The target is a DsrE/DsrF-like family protein from Bacillota.

Target sequence: MTHYKVIFHVDEMDKWPLLITNTRNLLEALKDSKLEIEILANSIAVKNLISVESNEYKDTLLNLSKSVQFSACNNSLKALKIDPKDLYDFVKVVPSGVAELTIKQHQGFSYIKP

Starting nanobody, numbered sequentially along its chain: QVQLVESGGGVVQPGRSLRLSCAASGFTFSTHYMGWYRQAPGKQRELVASIRGLDGSTNYADSVKGRFTISRDNSKNTMYLQMNSLKPEDTAVYYCAKLYVIWGEPTVDYWGQGTQVTVSS

Modelled complex:
Amino acid sequence: MTHYKVIFHVDEMDKWPLLITNTRNLLEALKDSKLEIEILANSIAVKNLISVESNEYKDTLLNLSKSVQFSACNNSLKALKIDPKDLYDFVKVVPSGVAELTIKQHQGFSYIKP
Amino acid sequence: QVQLVESGGGVVQPGRSLRLSCAASGFTFSTHYMGWYRQAPGKQRELVASIRGLDGSTNYADSVKGRFTISRDNSKNTMYLQMNSLKPEDTAVYYCAKLYVIWGEPTVDYWGQGTQVTVSS
Repeated sequence: MTHYKVIFHVDEMDKWPLLITNTRNLLEALKDSKLEIEILANSIAVKNLISVESNEYKDTLLNLSKSVQFSACNNSLKALKIDPKDLYDFVKVVPSGVAELTIKQHQGFSYIKP
Repeated sequence: QVQLVESGGGVVQPGRSLRLSCAASGFTFSTHYMGWYRQAPGKQRELVASIRGLDGSTNYADSVKGRFTISRDNSKNTMYLQMNSLKPEDTAVYYCAKLYVIWGEPTVDYWGQGTQVTVSS
């Protein structure tokens, strides 16, 4: 059984819908394989990970979090004055988004930026 | 700045009830994952019950199912543990905890200070 590893990178708010579609398509297309997906947000895109009781993406993101690891760049959070404690409970904070992207690619993750 | 303050512990006879409260501050309580843990003397902390704000789901340790009920009141930023039909083996320090999820696995982010529950004749 092939083990696929993917890190998606989103740094623009407008790209979240395409990212979500690509992630779902990948999960379906490779459903018979071992698949490890991380979504790394940096820059303005980290704003979509701020926890809210109701928004159009909350239920979608929560559902995806069962199969996908969401990560937020701490440098981006600091620049936007977002407290990590206000992110959804399934978001991992990484010290540097670009470092996370680099490390994962060295670990054999495919890089996809929608 | 996260603060979790437990209250409601005490000494009770077997078969009685207690209600624990956890007042939370410093984060968005309504969307976060919360739990009650306990530590009996000489034992490890163990999960008792958890409640996830994002989807409302609850989970219970087998030893407390049917006797304990976890709940939350978002207007008061307070989580509760209703403990019915208490047994001596429920004697422990009970801790409120704020959790997060990494690769599907719950992990404790912050602990409260704990409140003692003692069940004895």

Every structure and binding outcome here comes from computation rather than measurement.

## Mutant 1

What does changing the nanobody's arginine 52 and leucine 99 to tyrosines do to binding? It greatly impairs predicted binding, so the starting design remains the current lead. Arg52 forms a salt bridge with target Asp89, which Leu99 only grazes, and the mutant cannot be placed reliably. Losing the charge pair is a plausible cause, though the edits are not tested separately.

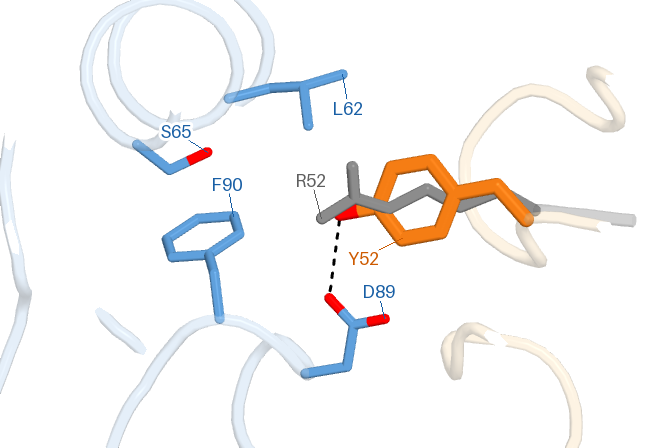
Arginine 52 (gray) to tyrosine (orange), with target Leu62, Asp89 and Phe90 in blue. Here and below, any dashes link polar atoms that lie close in one sampled model; the discussion ignores those that don't recur across predictions.

## Mutant 2

Do histidine 32 to asparagine and arginine 52 to valine make a weaker binder? Yes, a far weaker one is predicted, with no dependable pose. The lead's His32 hydrogen-bonds to the target backbone at Lys85 and Leu87. Asparagine may not reach as far, and valine cannot replace the Arg52 salt bridge.

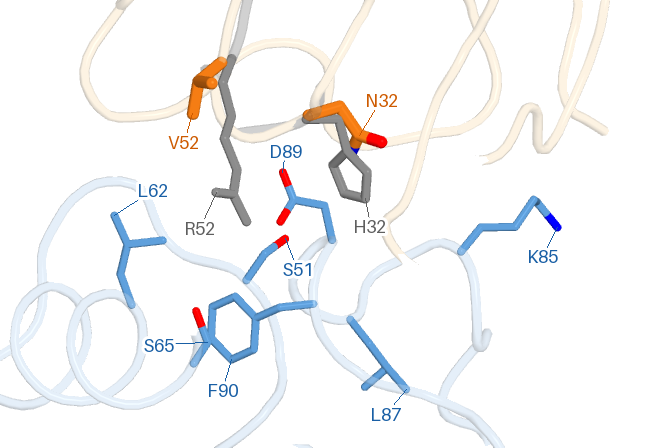
Histidine 32 to asparagine and arginine 52 to valine, overlaid on the lead's pose near target Lys85, Leu87 and Asp89.

## Mutant 3

Do serine 30 to lysine and tryptophan 103 to proline weaken binding? Yes, predicted binding falls sharply, and the pose becomes uncertain. Ser30 hydrogen-bonds to target Glu53, while Trp103 lies against target Glu36, Ile37 and Gln69 and bonds to that glutamine through its backbone. Proline removes the broad ring and constrains the backbone, either of which could hurt.

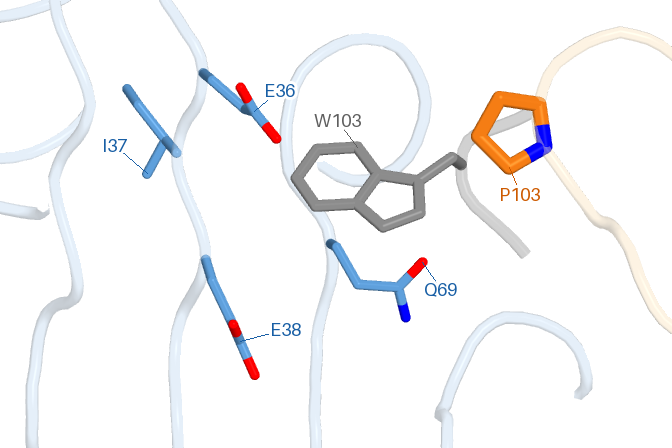
Tryptophan 103 to proline, overlaid on the lead's pose beside target Glu36, Ile37 and Gln69.

## Mutant 4

How does glycine 26 to lysine affect binding? It severely impairs modelled binding. Gly26 only brushes target Lys85, and the mutant has no trustworthy pose to inspect. Two lysines might repel, or the loop may need glycine's flexibility.

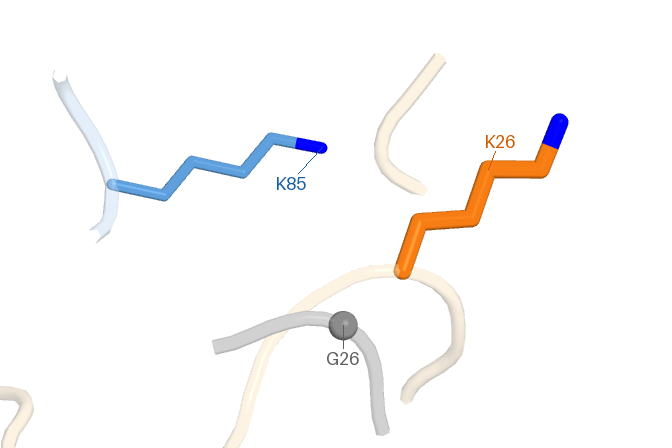
Glycine 26 to lysine, beside target Lys85.

## Mutant 5

Does changing both isoleucine 102 and tryptophan 103 to tyrosine give a weaker binder? Yes, much weaker by prediction. Ile102 rests against target Lys92, and Trp103 covers neighbouring target strands. With the mutant's placement unresolved, neither edit can be singled out.

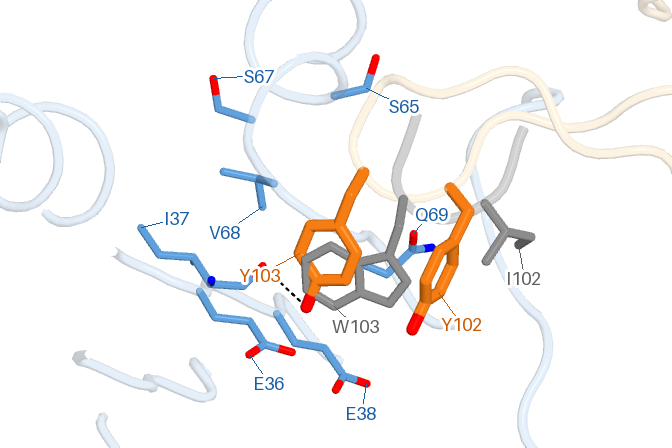
Isoleucine 102 and tryptophan 103 to tyrosines, near target Glu36, Ile37 and Gln69.

## Mutant 6

Does tryptophan 103 to asparagine weaken binding? Yes, the computed loss is large, and no convincing pose emerges. This lone edit shows that the position matters: a small amide probably cannot cover target Glu36, Ile37 and Gln69 as the indole ring does.

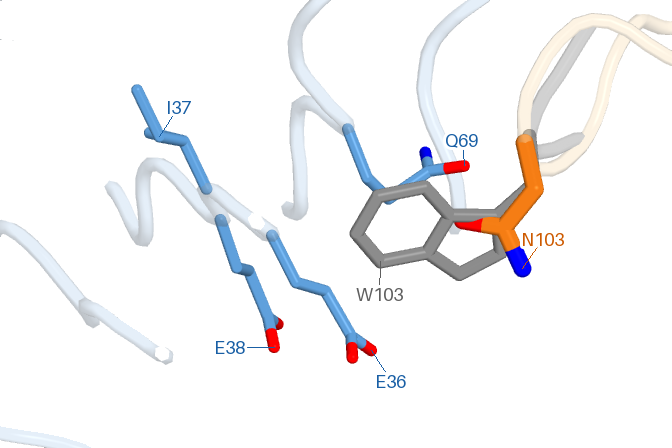
Tryptophan 103 to asparagine, with target Glu36, Ile37 and Gln69.

## Mutant 7

What do histidine 32 to arginine and tryptophan 103 to tyrosine do to binding? They are predicted to impair it greatly, leaving the new contacts unknown. Flexible arginine may miss His32's bonds to the target backbone, while tyrosine offers less packing surface than Trp103.

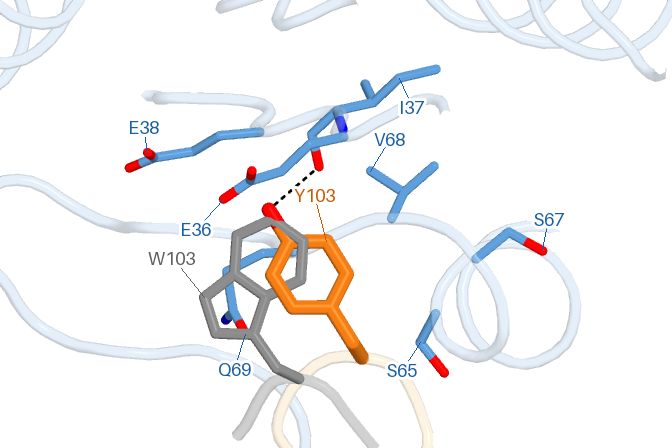
Tryptophan 103 to tyrosine, near target Glu36, Ile37 and Gln69.

## Mutant 8

Do tyrosine 33 to arginine and tyrosine 110 to tryptophan make a weaker binder? Yes, far weaker in the model. Tyr33 leans on target Asp89, whereas Tyr110 has no lasting contact. Arginine might seem a natural partner for aspartate, but no credible pose supports that pairing.

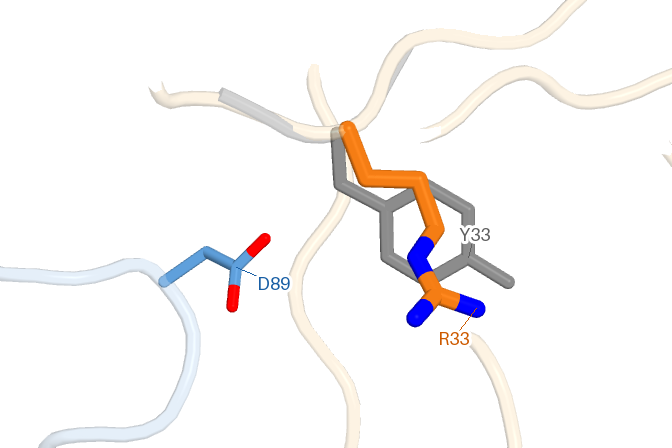
Tyrosine 33 to arginine, superimposed on the lead's pose beside target Asp89.

## Mutant 9

Do threonine 31 to asparagine and tyrosine 33 to arginine weaken binding? Yes, expected binding drops steeply, with no settled pose. The lead's Thr31 hydrogen-bonds to target Ser51 and touches target Glu53. Arg33 is shared with the previous mutant, which casts suspicion on it without isolating it.

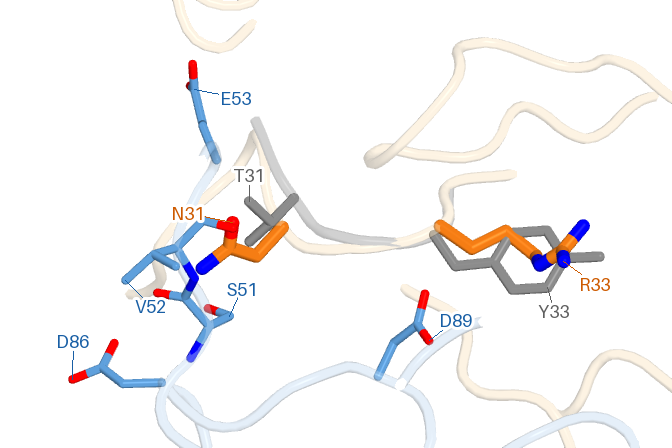
Threonine 31 to asparagine and tyrosine 33 to arginine, overlaid on the lead's pose near target Ser51, Glu53 and Asp89.

## Mutant 10

How do serine 30 to tyrosine and arginine 52 to tryptophan affect binding? They heavily impair predicted binding. Bulky rings replace the polar partners of target Glu53 and Asp89, and the nanobody's position becomes unclear. Every Arg52 replacement so far fares badly, suggesting its charge matters, although each comes with another edit.

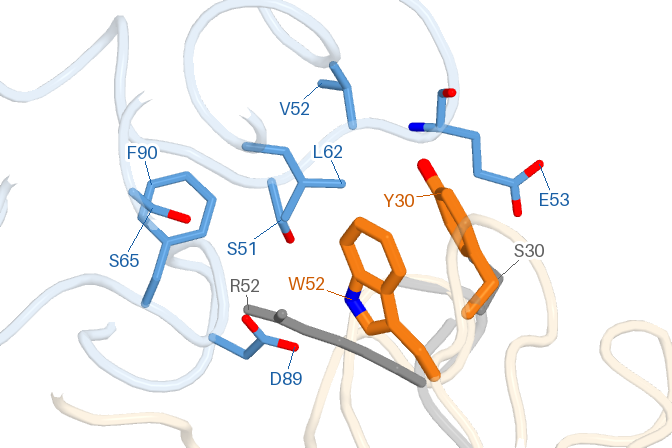
Serine 30 to tyrosine and arginine 52 to tryptophan, set on the lead's pose near target Glu53 and Asp89.

## Mutant 11

Do histidine 32 to tryptophan and threonine 58 to isoleucine make a weaker binder? No, a stronger one is predicted, and both edits enter the current lead. Where His32 bonds to backbone, Trp32 spreads across target Lys85, Leu87, Tyr88 and Asp89, while the nanobody's Leu54 loses contact with that aspartate. Neither Thr58 nor Ile58 steadily touches the target, so the broader ring is the likelier, though unproven, contributor.

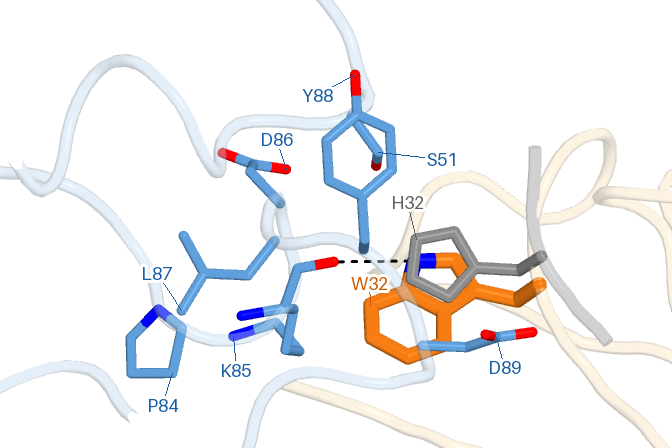
Histidine 32 to tryptophan, with target Lys85, Leu87, Tyr88 and Asp89.

## Mutant 12

Does tyrosine 100 to methionine weaken binding? No, it strengthens predicted binding and joins the current lead. Tyr100 skims target Asp89; Met100 skims both that residue and target Val91, while Trp32 stops leaning on the aspartate. A flexible side chain may fit more easily, but such faint contacts do not explain the gain.

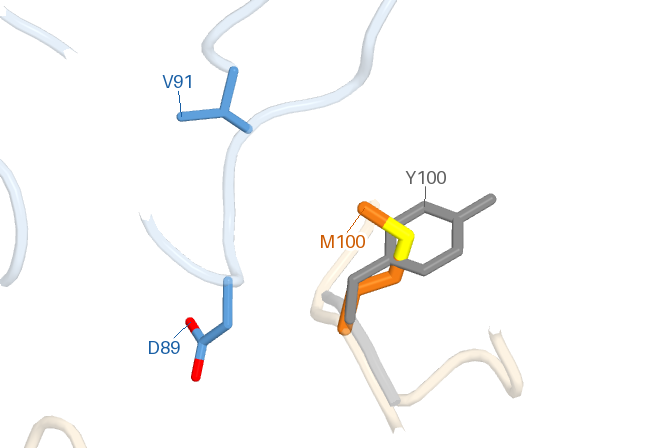
Tyrosine 100 to methionine, beside target Asp89 and Val91.

## Mutant 13

What does tyrosine 33 to histidine do to binding? It impairs computed binding, so the lead keeps Tyr33. Packing against target Asp89 gives way to a hydrogen bond from the His33 backbone, and Trp32 and Leu54 regain contact with that aspartate. These additions apparently do not make up for the larger ring.

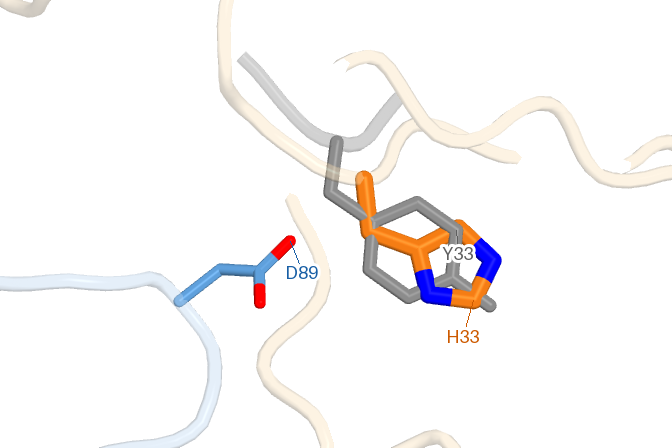
Tyrosine 33 to histidine, beside target Asp89.

## Mutant 14

Do leucine 54 to aspartate and tryptophan 103 to histidine make a weaker binder? Yes, far weaker by prediction, and without a reliable pose. Leu54 nestles among target Lys58, Leu62, Tyr88 and Phe90, a largely hydrophobic patch where burying a charge should be costly. Histidine also shrinks the ring at 103, which in this lead reaches target Glu38 too.

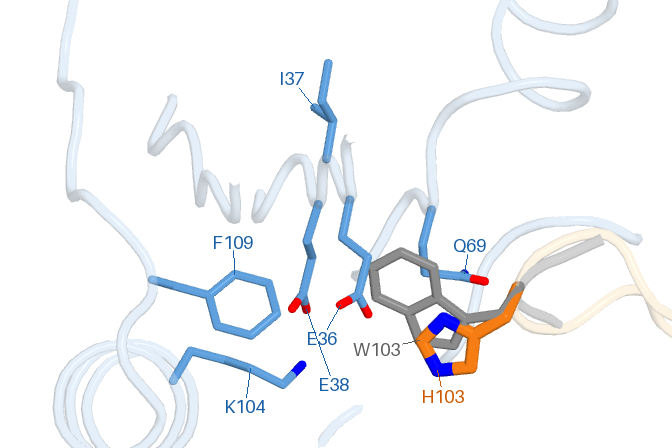
Tryptophan 103 to histidine, overlaid on the lead's pose near target Glu36, Ile37, Glu38 and Gln69.

## Mutant 15

Do serine 30 to proline and leucine 54 to tyrosine weaken binding? Yes, the predicted drop is large. Tyr54 lies against target Ser51, Tyr88 and Asp89, hydrogen-bonding to the serine and the aspartate's backbone, but gives up target Lys58, Leu62 and Phe90. Pro30 loses Ser30's light touch on target Ser51. The new polar bonds may be poor compensation for hydrophobic packing, or proline may strain its loop.

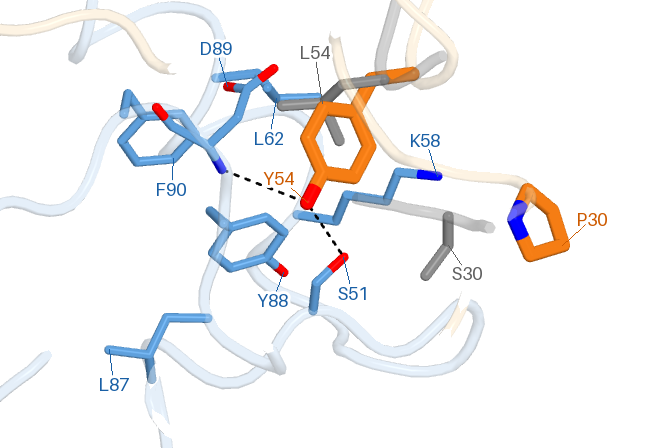
Leucine 54 to tyrosine and serine 30 to proline, with target Ser51, Leu62, Tyr88 and Asp89.

## Mutant 16

How does tryptophan 103 to tyrosine alone affect binding? It impairs modelled binding and is not kept. Tyr103 retains the backbone bond and packing with target Gln69 but loses target Glu36, Ile37 and Glu38. Although Thr31 gains a hydrogen bond to target Ser51, the indole's wider coverage seems to matter more.

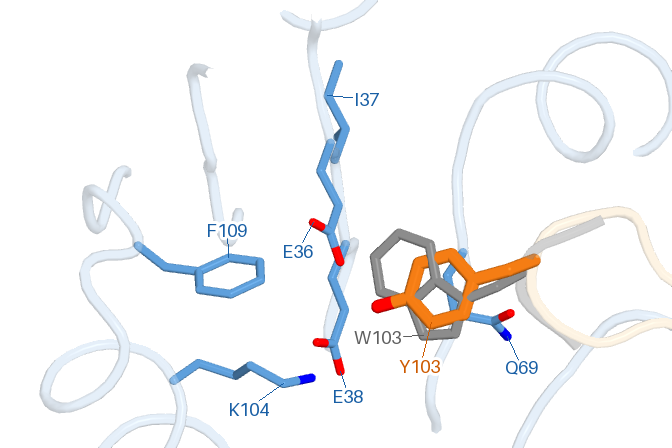
Tryptophan 103 to tyrosine, with target Glu36, Ile37, Glu38 and Gln69.

## Mutant 17

Do leucine 54 to glycine and valine 101 to isoleucine make a weaker binder? Yes, a much weaker one is expected. Ile101 preserves valine's backbone pairing with target Asp89 and its contact with target Phe90, but Gly54 scarcely reaches target Lys58 and Leu62. Elsewhere, Gly26 and Trp32 gain hydrogen bonds to target Lys85 as Val2 leaves it. The vacated hydrophobic patch is the likeliest cause.

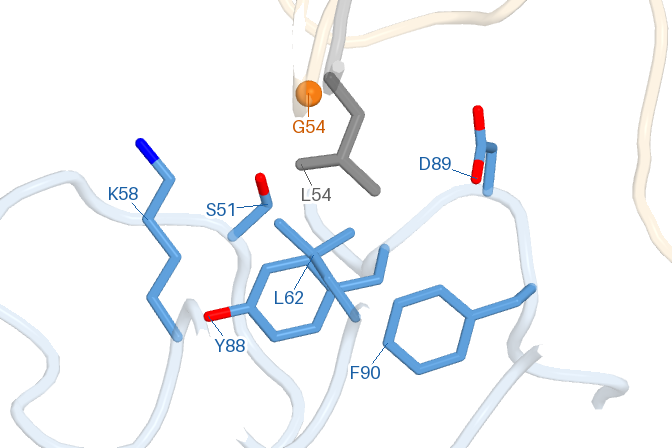
Leucine 54 to glycine, with target Lys58, Leu62, Tyr88 and Phe90.

## Mutant 18

Do tryptophan 32 to histidine and tryptophan 103 to tyrosine weaken binding? Yes, predicted binding declines, and the lead stands. Trp32 has no persistent contact in this lead's model, whereas His32 bonds to the backbone of target Lys85. Tyr103 keeps target Gln69 and adds a hydrogen bond to target Lys104, but again uncovers target Glu36, Ile37 and Glu38, which could explain the decline.

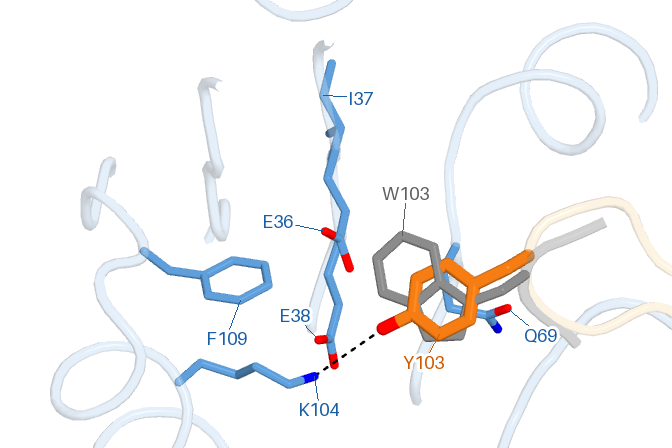
Tryptophan 103 to tyrosine, with target Glu36, Gln69 and Lys104.

## Mutant 19

What do phenylalanine 27 to aspartate and isoleucine 102 to tyrosine do to binding? They enhance predicted binding, and both are kept. Tyr102 holds Ile102's contact with target Lys92 and extends to target Gln69. Asp27 gives up Phe27's contact with target Lys85, while Thr28 and Thr31 gain hydrogen bonds to target Asp86 and Ser51, respectively. Either the wider ring or a resettled CDR1 loop could be responsible. Tyr102 also appears in mutant 5, but there Trp103 is lost and the background differs.

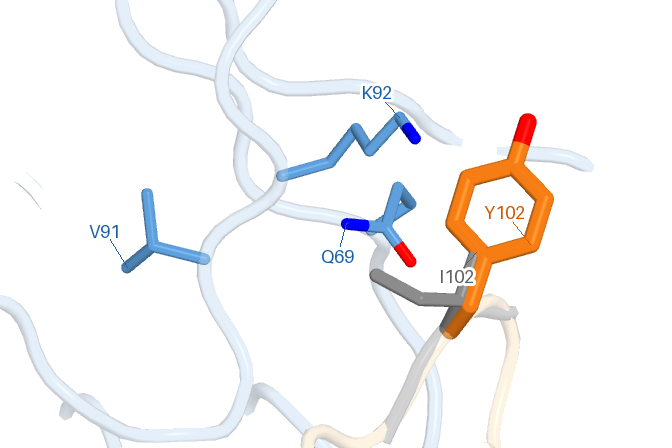
Isoleucine 102 to tyrosine, with target Gln69, Val91 and Lys92.

## What the predictions favor

Mutant 19 is the best design, with predicted binding far stronger than the start's. It carries the new residues Asp27, Trp32, Ile58, Met100 and Tyr102.

Final sequence: QVQLVESGGGVVQPGRSLRLSCAASGDTFSTWYMGWYRQAPGKQRELVASIRGLDGSINYADSVKGRFTISRDNSKNTMYLQMNSLKPEDTAVYYCAKLMVYWGEPTVDYWGQGTQVTVSS

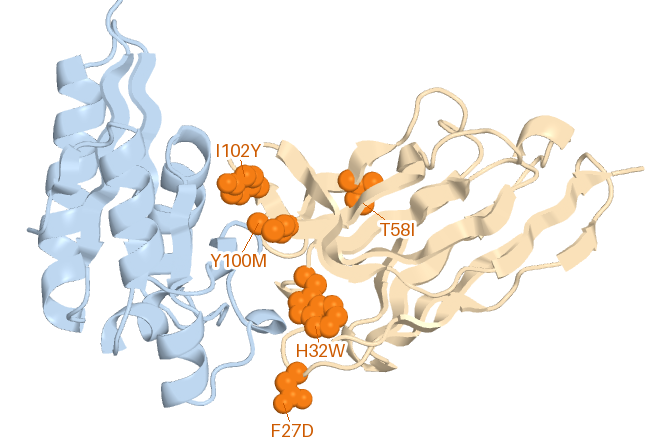
The final complex, with the target pale blue, the nanobody pale orange and side chains that differ from the start as orange spheres.

In CDR3, the predictions favor broad aromatic rings against the target's strands. Trp103, covering target Glu36, Ile37, Glu38 and Gln69, has the clearest support from lone edits. Beside it, Tyr102 and flexible Met100 meet target Lys92 in the final model, and Val101 pairs backbones with target Asp89.

That aspartate appears to want a positive charge at binder position 52 and a tyrosine ring at 33. The patch around target Leu62, Tyr88 and Phe90 favors an aliphatic side chain such as Leu54. In CDR1, Trp32 sits against target Lys85, while the small polar Thr28 and Thr31 supply hydrogen bonds.

The predictions argue against shrinking Trp103 or Tyr33 and against lysine at binder position 26. Less directly, since the evidence comes from paired edits, they also disfavor removing Arg52's charge or making position 54 charged, tiny or aromatic.